# A nanobody against a halobacterial aminopeptidase

The surface this nanobody covers is largely helical, with a short strand and loops alongside, and mixes charged, polar and aromatic side chains. It belongs to an aminopeptidase from Halobacteria, possibly a single domain of the enzyme.

Target sequence: MSDDGTAPEGIDTDGLALTYEEHERLKSLLHGNRFRTIAYAERRYLVLGAGGDGDVADRRMRVYDRLESRPDATAFRLEDFELTPDELALWASLYEHLCDRATHVVLVVEDYEGGYVWEMGYLFHENVRGKVWVLKRTYDDEKTERTRYDNGMAASHLRLLENADRTHRWRDGDDLERALERVP

Starting nanobody: QVQLVESGGGLVQAGGSLRLSCAASGFTGRILAMHWYRQAPGKEREWVAAIIFTNSSRHYADSVKGRFTISRDNAKNTVYLQMNSLKPEDTAVYYCNVNYRDSSGNMKEYWGQGTQVTVSA

A model of the two together, with the target as the first chain:
């Protein structure tokens, strides 16, 4: 996730403008139990997707639960770290650390609206892109499909992440479970 | 309200054994893991052991491997730390910690008050 008005990503990202307090808080998070638990799992699943309430959130939670139950595995989400919405630089730094620690980044997509669009920039980095898995919903009605995915920027970015071997389509909750089984 | 209560600490001679208990109560969601930490005077709190509730795996710091065993009582939300072959270096306040996910899916972390373990030479 790049900073507005700064040089292209990669030139200034190591120098993200974290305050001293933000640096100290980041160190605390990185040395906390959540990161320790991640370190002790052979398979480390970062789950991305729209948050909120309702069926969408329930489906994402099912993915999280199933991945967490796998042998020698842990699942984690950015929300697990209790950052406030206005801590943007800290969010970006933590997100990058989580992507780096993950063995798999699992992106659950039902539409292109919602907060996870802002997370996509780092997924294109060479050390992350190859571990991205996309569980993308298919809608039977073409009008609905178009409506849910009619976002030019998100569509362009997701298309670059959607490797045929690592993108699995699903229609309902049972299909989602089957699609998830194809994530190693 | 979530509460963690440690017990079983005390004074023991080097080479001896103690069994710590951590009883968890007040949870309305799912416990994901329970940990033991310790803090010696003048030192930073250090992780000792963990048991992962979702897959039953157990993990230990190198300094305690082979001497300490973490276990749980499945009928109760209680975790134990069996400490054998104790050394003076094991002297510390031992803390229980839980990673817990509430019914809304939010990850929470809670700490106990600690129990003192003193190992005399």
């Amino acid at each position: 996730m790049s900073d507005d008005g700064t040089a292209p990503e990669g030139i200034d990202t190591d120098g993200l403008a974290l305050t001293y307090e933000e640096h100290e808080r980041l160190k605390s998070l990185l040395h906390g139990n959540r990161f320790r638990t991640i370190a002790y799992a052979e398979r480390r699943y970062l789950v991305l997707g729209a948050g909120g309430d309702g069926d969408v959130a329930d489906r994402r939670m099912r993915v999280y639960d199933r991945l967490e139950s796998r042998p020698d595995a842990t699942a984690f989400r950015l929300e697990d770290f209790e950052l406030t919405p206005d801590e943007l630089a800290l969010w970006a730094s933590l997100y990058e650390h989580l992507c780096d620690r993950a063995t798999h980044v699992v992106l659950v997509v039902e539409d292109y609206e919602g907060g996870y669009v802002w997370e996509m920039g780092y997924l294109f980095h060479e050390n992350v892109r190859g571990k991205v898995w996309v569980l993308k919903r298919t809608y039977d009605d073409e009008k609905t499909e178009r409506t849910r995915y009619d976002n030019g920027m998100a569509a362009s970015h997701l298309r670059l992440l959607e490797n045929a071997d690592r993108t699995h389509r699903w229609r309902d909750g049972d299909d989602l479970e089957r699609a998830l089984e194809r994530v190693p | 309200q979530v509460q963690l209560v440690e017990s079983g600490g005390g004074l023991v001679q080097a080479g001896g054994s103690l069994r710590l208990s951590c009883a968890a109560s007040g949870f309305t969601g799912r416990i994901l893991a329970m940990h033991w930490y310790r803090q010696a005077p003048g030192k930073e709190r250090e992780w000792v052991a963990a048991i992962i509730f979702t897959n039953s795996s157990r993990h230990y710091a190198d300094s305690v491997k082979g001497r300490f065993t973490i276990s749980r009582d499945n009928a109760k939300n209680t975790v134990y730390l069996q400490m054998n072959s104790l050394k003076p270096e094991d002297t510390a306040v031992y803390y229980c910690n839980v990673n817990y996910r509430d019914s809304s899916g939010n990850m929470k972390e809670y700490w106990g008050q600690g129990t003192q373990v003193t190992v005399s030479a």

All structures here are computed, and every gain, loss or tie is a calculated estimate rather than a measurement. Residues are numbered sequentially along each chain, not by an antibody scheme. Edits are always to the binder, and each design is compared with its parent, the best design so far.

## CDR3 and the target's charged side chains

What does Met107Glu do? Met107, in CDR3, lies against the target's Arg34 and Asp80, and its backbone hydrogen-bonds to Arg34.

Result: The design ranks far lower, with no reliable binding pose. Glutamate might pair with Arg34, but it probably sacrifices nonpolar packing and brings a like charge near Asp80.

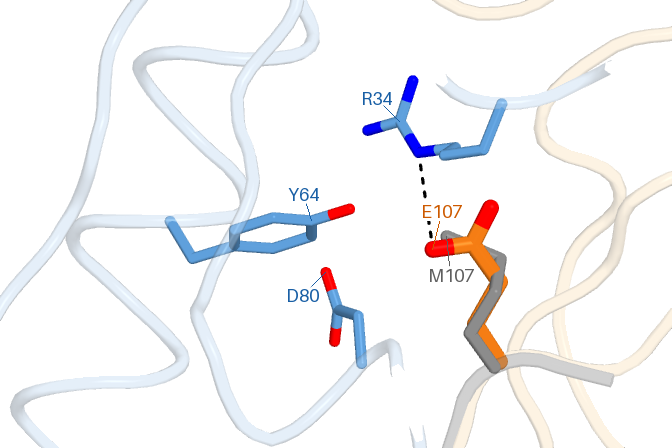
Met107Glu near the target's Arg34, Tyr64 and Asp80, with the old side chain gray, the new one orange and target residues blue. Each close-up shows one of several predicted models, with close polar atoms joined by dashes; the text counts only contacts that most of the models share.

How does Met107Arg fare alongside Arg30Gln? The first replaces the same methionine, and the second a CDR1 arginine that only grazes the target's Asp65.

Result: The calculation strongly disfavors the pair and cannot place the binder with confidence. A positive charge at 107 could repel the target's Arg34, though either edit may contribute.

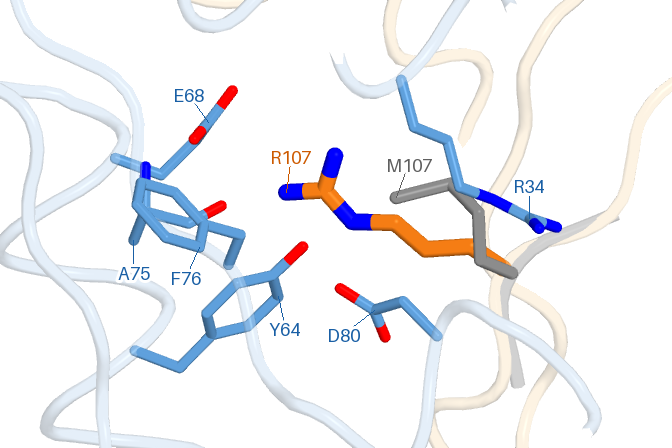
Met107Arg laid onto the parent's pose, near the target's Arg34, Tyr64 and Asp80.

What about Arg101Gln? This CDR3 arginine rests on the target's Tyr64 and forms a salt bridge with its Asp65.

Result: It underperforms badly in silico, and the pose is uncertain. Glutamine is polar but shorter and neutral, so the lost charge pairing is a likely cause.

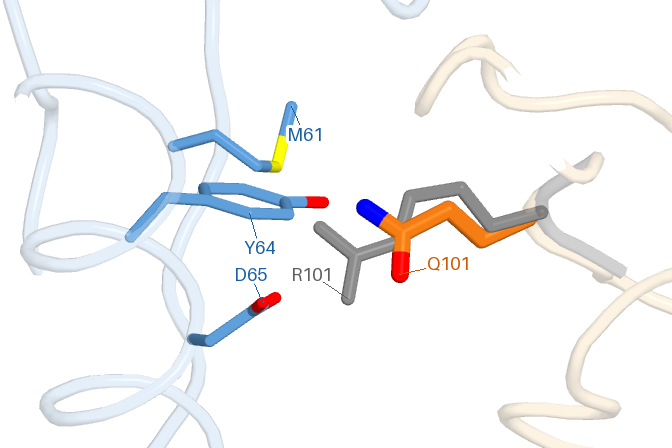
Arg101Gln with the target's Met61, Tyr64 and Asp65.

What happens with Arg30Ser and Arg101Tyr together? Both arginines reach the target's Asp65, the first faintly and the second through its salt bridge.

Result: The ranking falls steeply, and no dependable pose emerges. Tyrosine could in principle stack on the target's Tyr64, but neither replacement offers Asp65 a positive charge. This design alone cannot separate the edits.

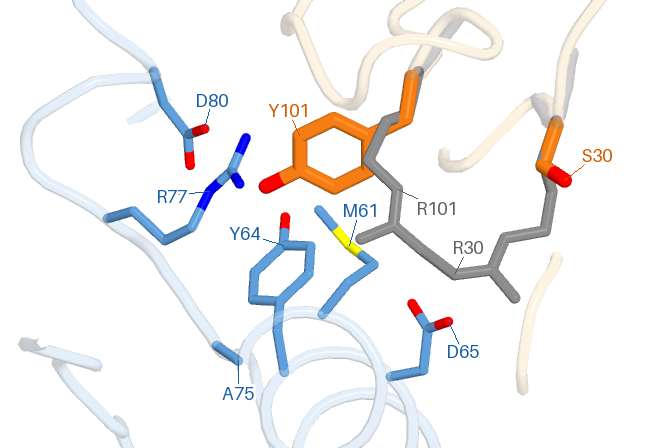
Arg101Tyr and Arg30Ser laid onto the parent's pose, near the target's Met61, Tyr64 and Asp65.

## Around the target's Asn33 and Glu68

What comes of combining His35Ile and Thr54Val? His35, in CDR1, sits against the target's Asn33, while Thr54, in CDR2, touches its Glu68.

Result: The design is heavily disfavored by the calculation, and its placement is unresolved. Both edits put a purely nonpolar side chain beside a polar partner, which may explain the loss, but their shares are unknown.

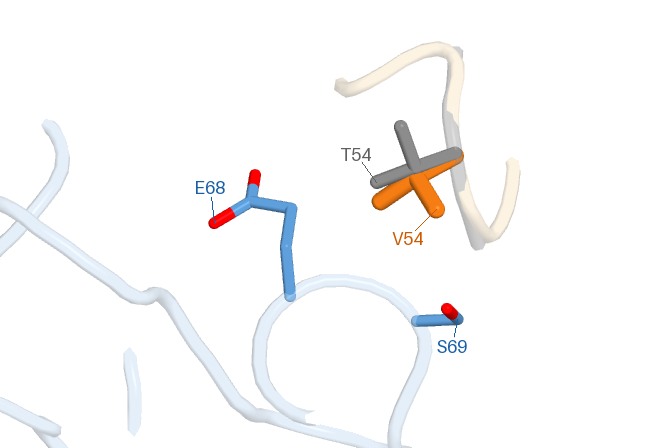
Thr54Val laid onto the parent's pose, beside the target's Glu68 and Ser69.

And Arg30Gln with Asn99Val? Arg30 brushes the target's Asp65, and Asn99, in CDR3, lightly touches its Asn33 and Thr37.

Result: This pair ranks far below the parent, without a trustworthy pose. Such faint starting contacts do little to explain so large a drop.

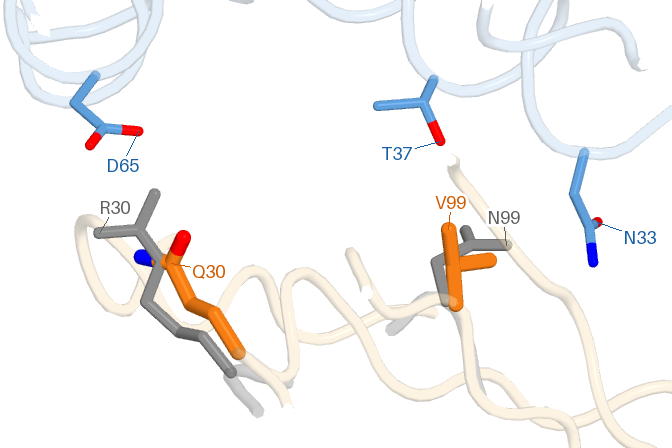
Asn99Val and Arg30Gln laid onto the parent's pose, with the target's Asn33, Thr37 and Asp65.

What is the effect of Glu109Pro? Glu109, late in CDR3, lies against the target's Asn33 and hydrogen-bonds to it.

Result: The design underperforms in silico, and the model settles on no clear pose. Proline lacks the carboxylate and constrains the backbone, and either could unsettle this contact.

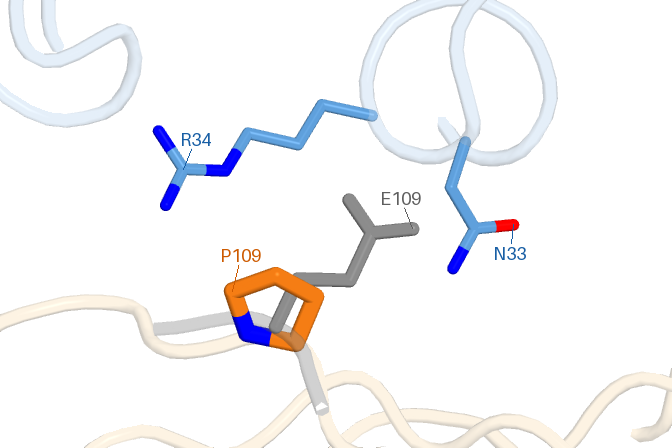
Glu109Pro beside the target's Asn33 and Arg34.

How do Arg101Asn and Glu109Asp perform together? They shorten two CDR3 side chains, one contacting the target's Tyr64 and Asp65, the other bonded to its Asn33.

Result: They rank much lower, with the binder's position in doubt. Aspartate keeps its predecessor's charge while asparagine does not, so the earlier Arg101Gln outcome casts suspicion on position 101.

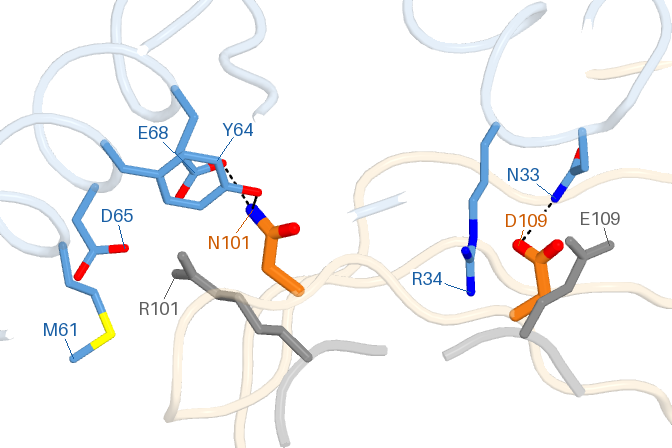
Arg101Asn and Glu109Asp with the target's Asn33, Arg34, Tyr64 and Asp65.

What does Asn97Tyr change? Asn97, at the base of CDR3, hydrogen-bonds to the target's Asn33.

Result: The calculation strongly disfavors it and yields no convincing pose. The binder's His35, Tyr37 and Glu109 already surround that target asparagine, so a large ring may not fit.

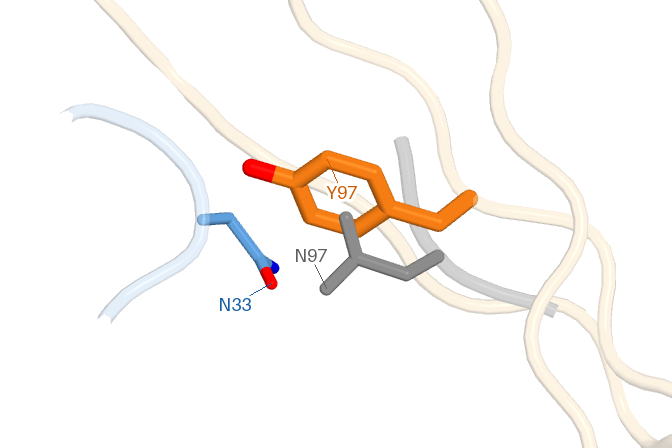
Asn97Tyr beside the target's Asn33.

## Along the CDR3 loop

How does Gly105Phe compare? This CDR3 glycine hydrogen-bonds through its backbone to the target's Arg77.

Result: It ranks about level with the parent and is not carried forward. Phe105 lies against the target's Met61 and Asp65, but the Arg77 bond disappears, as does the packing of binder Glu109 on target Asn33. The gains and losses plausibly cancel.

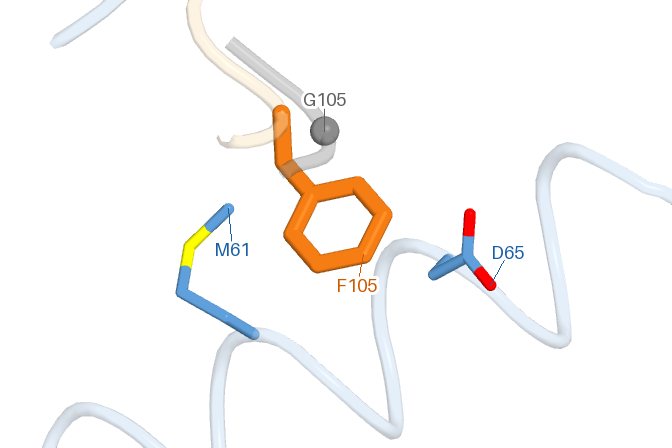
Gly105Phe with the target's Met61 and Asp65, the parent laid onto the new pose.

What does Arg101Tyr do alone? Binder Arg30 stays, and only the arginine contacting the target's Tyr64 and Asp65 changes.

Result: The design underperforms by a wide margin in silico and has no well-defined pose. This edit is thus enough for a large loss without Arg30Ser, suggesting that a ring cannot substitute for the charge.

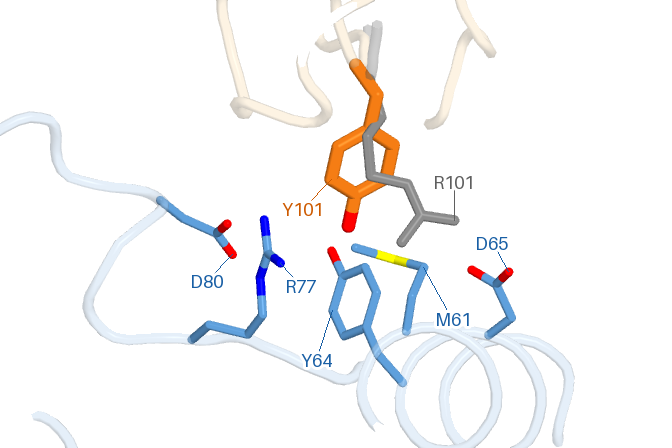
Arg101Tyr laid onto the parent's pose, near the target's Tyr64, Asp65 and Asp80.

What follows from Arg101Val with Met107Arg? Arg101 holds the salt bridge to the target's Asp65, and Met107 touches its Arg34 and Asp80.

Result: The design ranks far lower, and its docking is uncertain. An arginine at 107 evidently does not make up for losing the one at 101, and may do harm of its own.

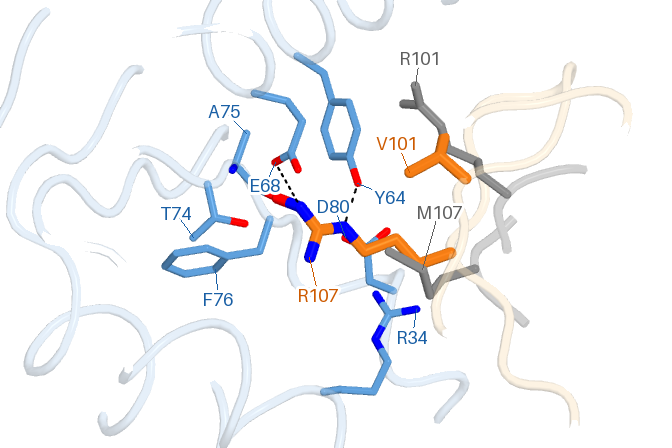
Met107Arg and Arg101Val with the target's Arg34, Tyr64, Glu68 and Asp80.

What about Glu109Asp by itself? It removes one methylene from the side chain that touches and hydrogen-bonds to the target's Asn33.

Result: The calculation favors it, and it becomes the parent. Asp109 keeps the hydrogen bond and adds a salt bridge to the target's Arg34, so the shorter reach probably positions the charge better. Elsewhere, binder Asn99 settles against target Thr37, and binder Arg101 bonds to the backbone of target Ala75. This further implicates Arg101Asn in the earlier pairing.

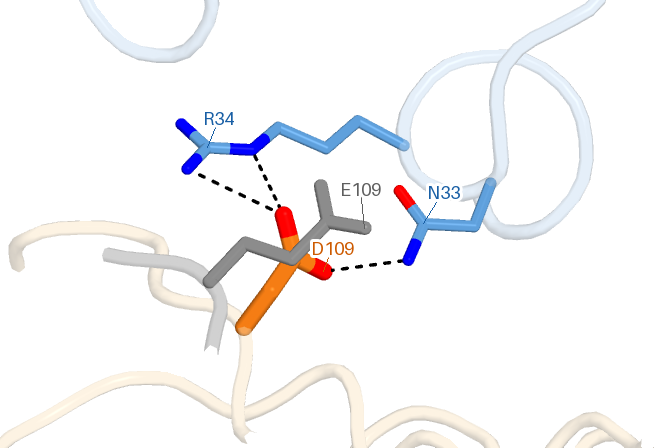
Glu109Asp with the target's Asn33 and Arg34.

How do Asn55Ser and Met107Trp fare on this parent? Asn55, in CDR2, touches the target's Asp72, and Met107 still rests on its Arg34 and Asp80.

Result: The pair outperforms the parent in silico, and both edits are kept. Ser55 still touches Asp72. Trp107 retains methionine's contacts and also reaches the target's Thr37, Ile38 and Thr74. Binder Asn99 trades its contacts with Thr37 for a hydrogen bond to target Asn33, while binder Asn97 loses its own bond there. The broad, uncharged ring plausibly fills this patch better, but neither edit is tested alone.

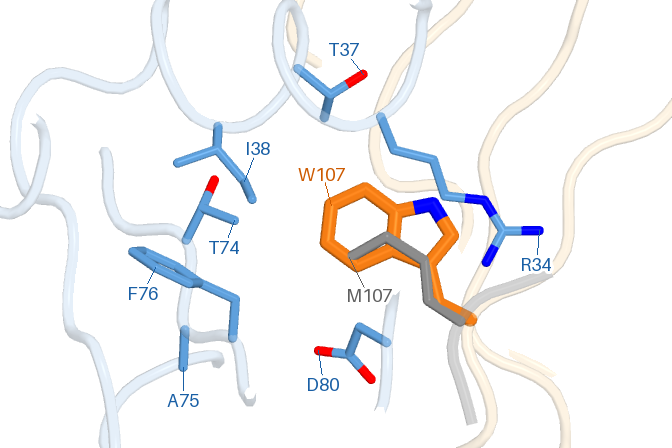
Met107Trp among the target's Arg34, Thr37, Ile38, Thr74 and Asp80.

What happens with Arg101Ile and Trp107Glu? Trp107 covers the patch just described. Arg101 now forms salt bridges with the target's Glu68 and Asp80, touches Tyr64, and hydrogen-bonds to Tyr64 and the Ala75 backbone, despite the like charge of target Arg77 nearby.

Result: The ranking drops sharply, with no credible pose. Losing both the charge pairing and the broad packing is the likely reason, consistent with earlier edits at each position.

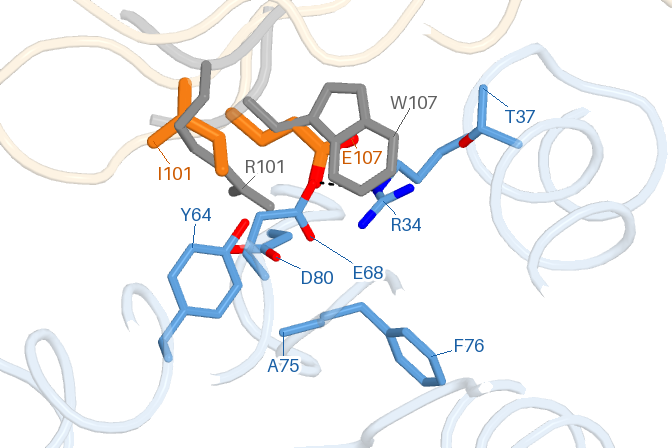
Trp107Glu and Arg101Ile with the target's Arg34, Thr37, Tyr64, Glu68 and Asp80.

## The helical face from the target's Asn33 to Tyr40

What does Asn97His do? In this parent, binder Asn97 touches the target's Asn33 without a hydrogen bond.

Result: The design ranks lower, although His97 both touches Asn33 and bonds to it. Binder His35 loses its hold on Asn33 and meets target Arg36 instead. Binder Tyr37 shifts its bond from the backbone of Asn33 to the side chain, and binder Asn99 bonds to target Thr37. As with tyrosine, a ring at 97 may crowd its neighbors.

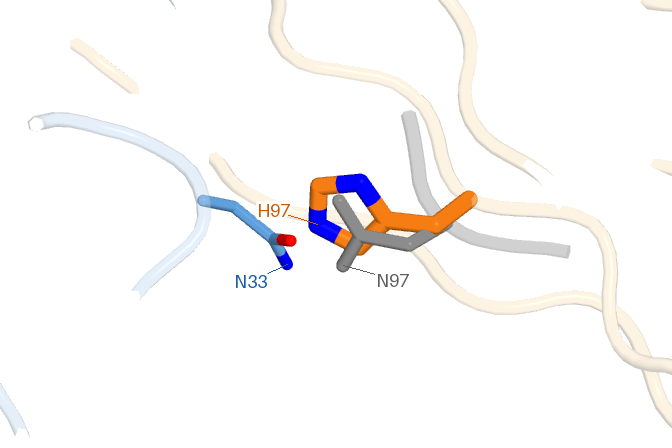
Asn97His beside the target's Asn33.

What is the effect of His59Ala? His59, in CDR2, lies against the target's Tyr40.

Result: The design is favored by the calculation and is carried forward. Ala59 still touches Tyr40, while binder Ile52 gains contact with the target's Thr37 and Ala41, and binder His35 with its Arg36. The smaller side chain may let the nanobody sit closer to the helix.

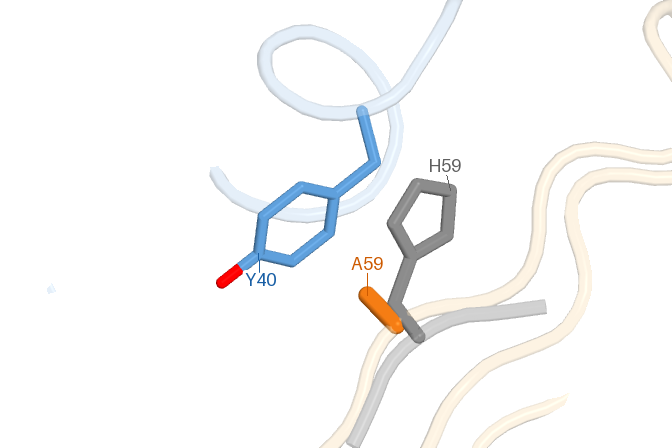
His59Ala beside the target's Tyr40.

## The whole interface

The best design carries Asn55Ser, His59Ala, Met107Trp and Glu109Asp. It ranks far above the start, and its interface is predicted with confidence.

Final nanobody: QVQLVESGGGLVQAGGSLRLSCAASGFTGRILAMHWYRQAPGKEREWVAAIIFTSSSRAYADSVKGRFTISRDNAKNTVYLQMNSLKPEDTAVYYCNVNYRDSSGNWKDYWGQGTQVTVSA

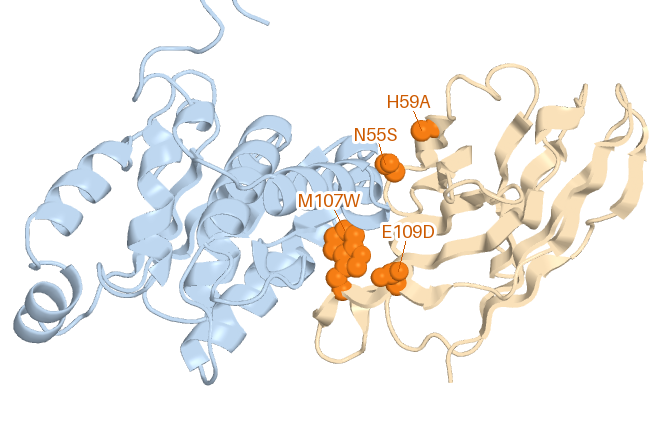
The final complex, with the target pale blue, the binder pale orange and side chains that differ from the start as orange spheres.

The predictions favor arginine at binder position 101, where it pairs with the target's Glu68 and Asp80 and rests on Tyr64. At 107 they favor a large, uncharged side chain spanning the target's Arg34, Thr37, Ile38 and Asp80, although tryptophan's gain comes together with Ser55. At 109 they prefer a short acid, which forms a salt bridge with the target's Arg34.

Around the target's Asn33, the modelled interface relies on the binder's polar His35, Tyr37, Asn97 and Asn99. The target's Tyr40 is covered by binder Trp47 and Ile52, with a small side chain preferred at 59. Binder Thr54 hydrogen-bonds along the target's Asp72 to Thr74.

The calculations argue against neutral replacements for Arg101, charge at 107, proline at 109 and rings at 97. A new contact is not enough if it costs existing ones, as Phe105 and His97 suggest.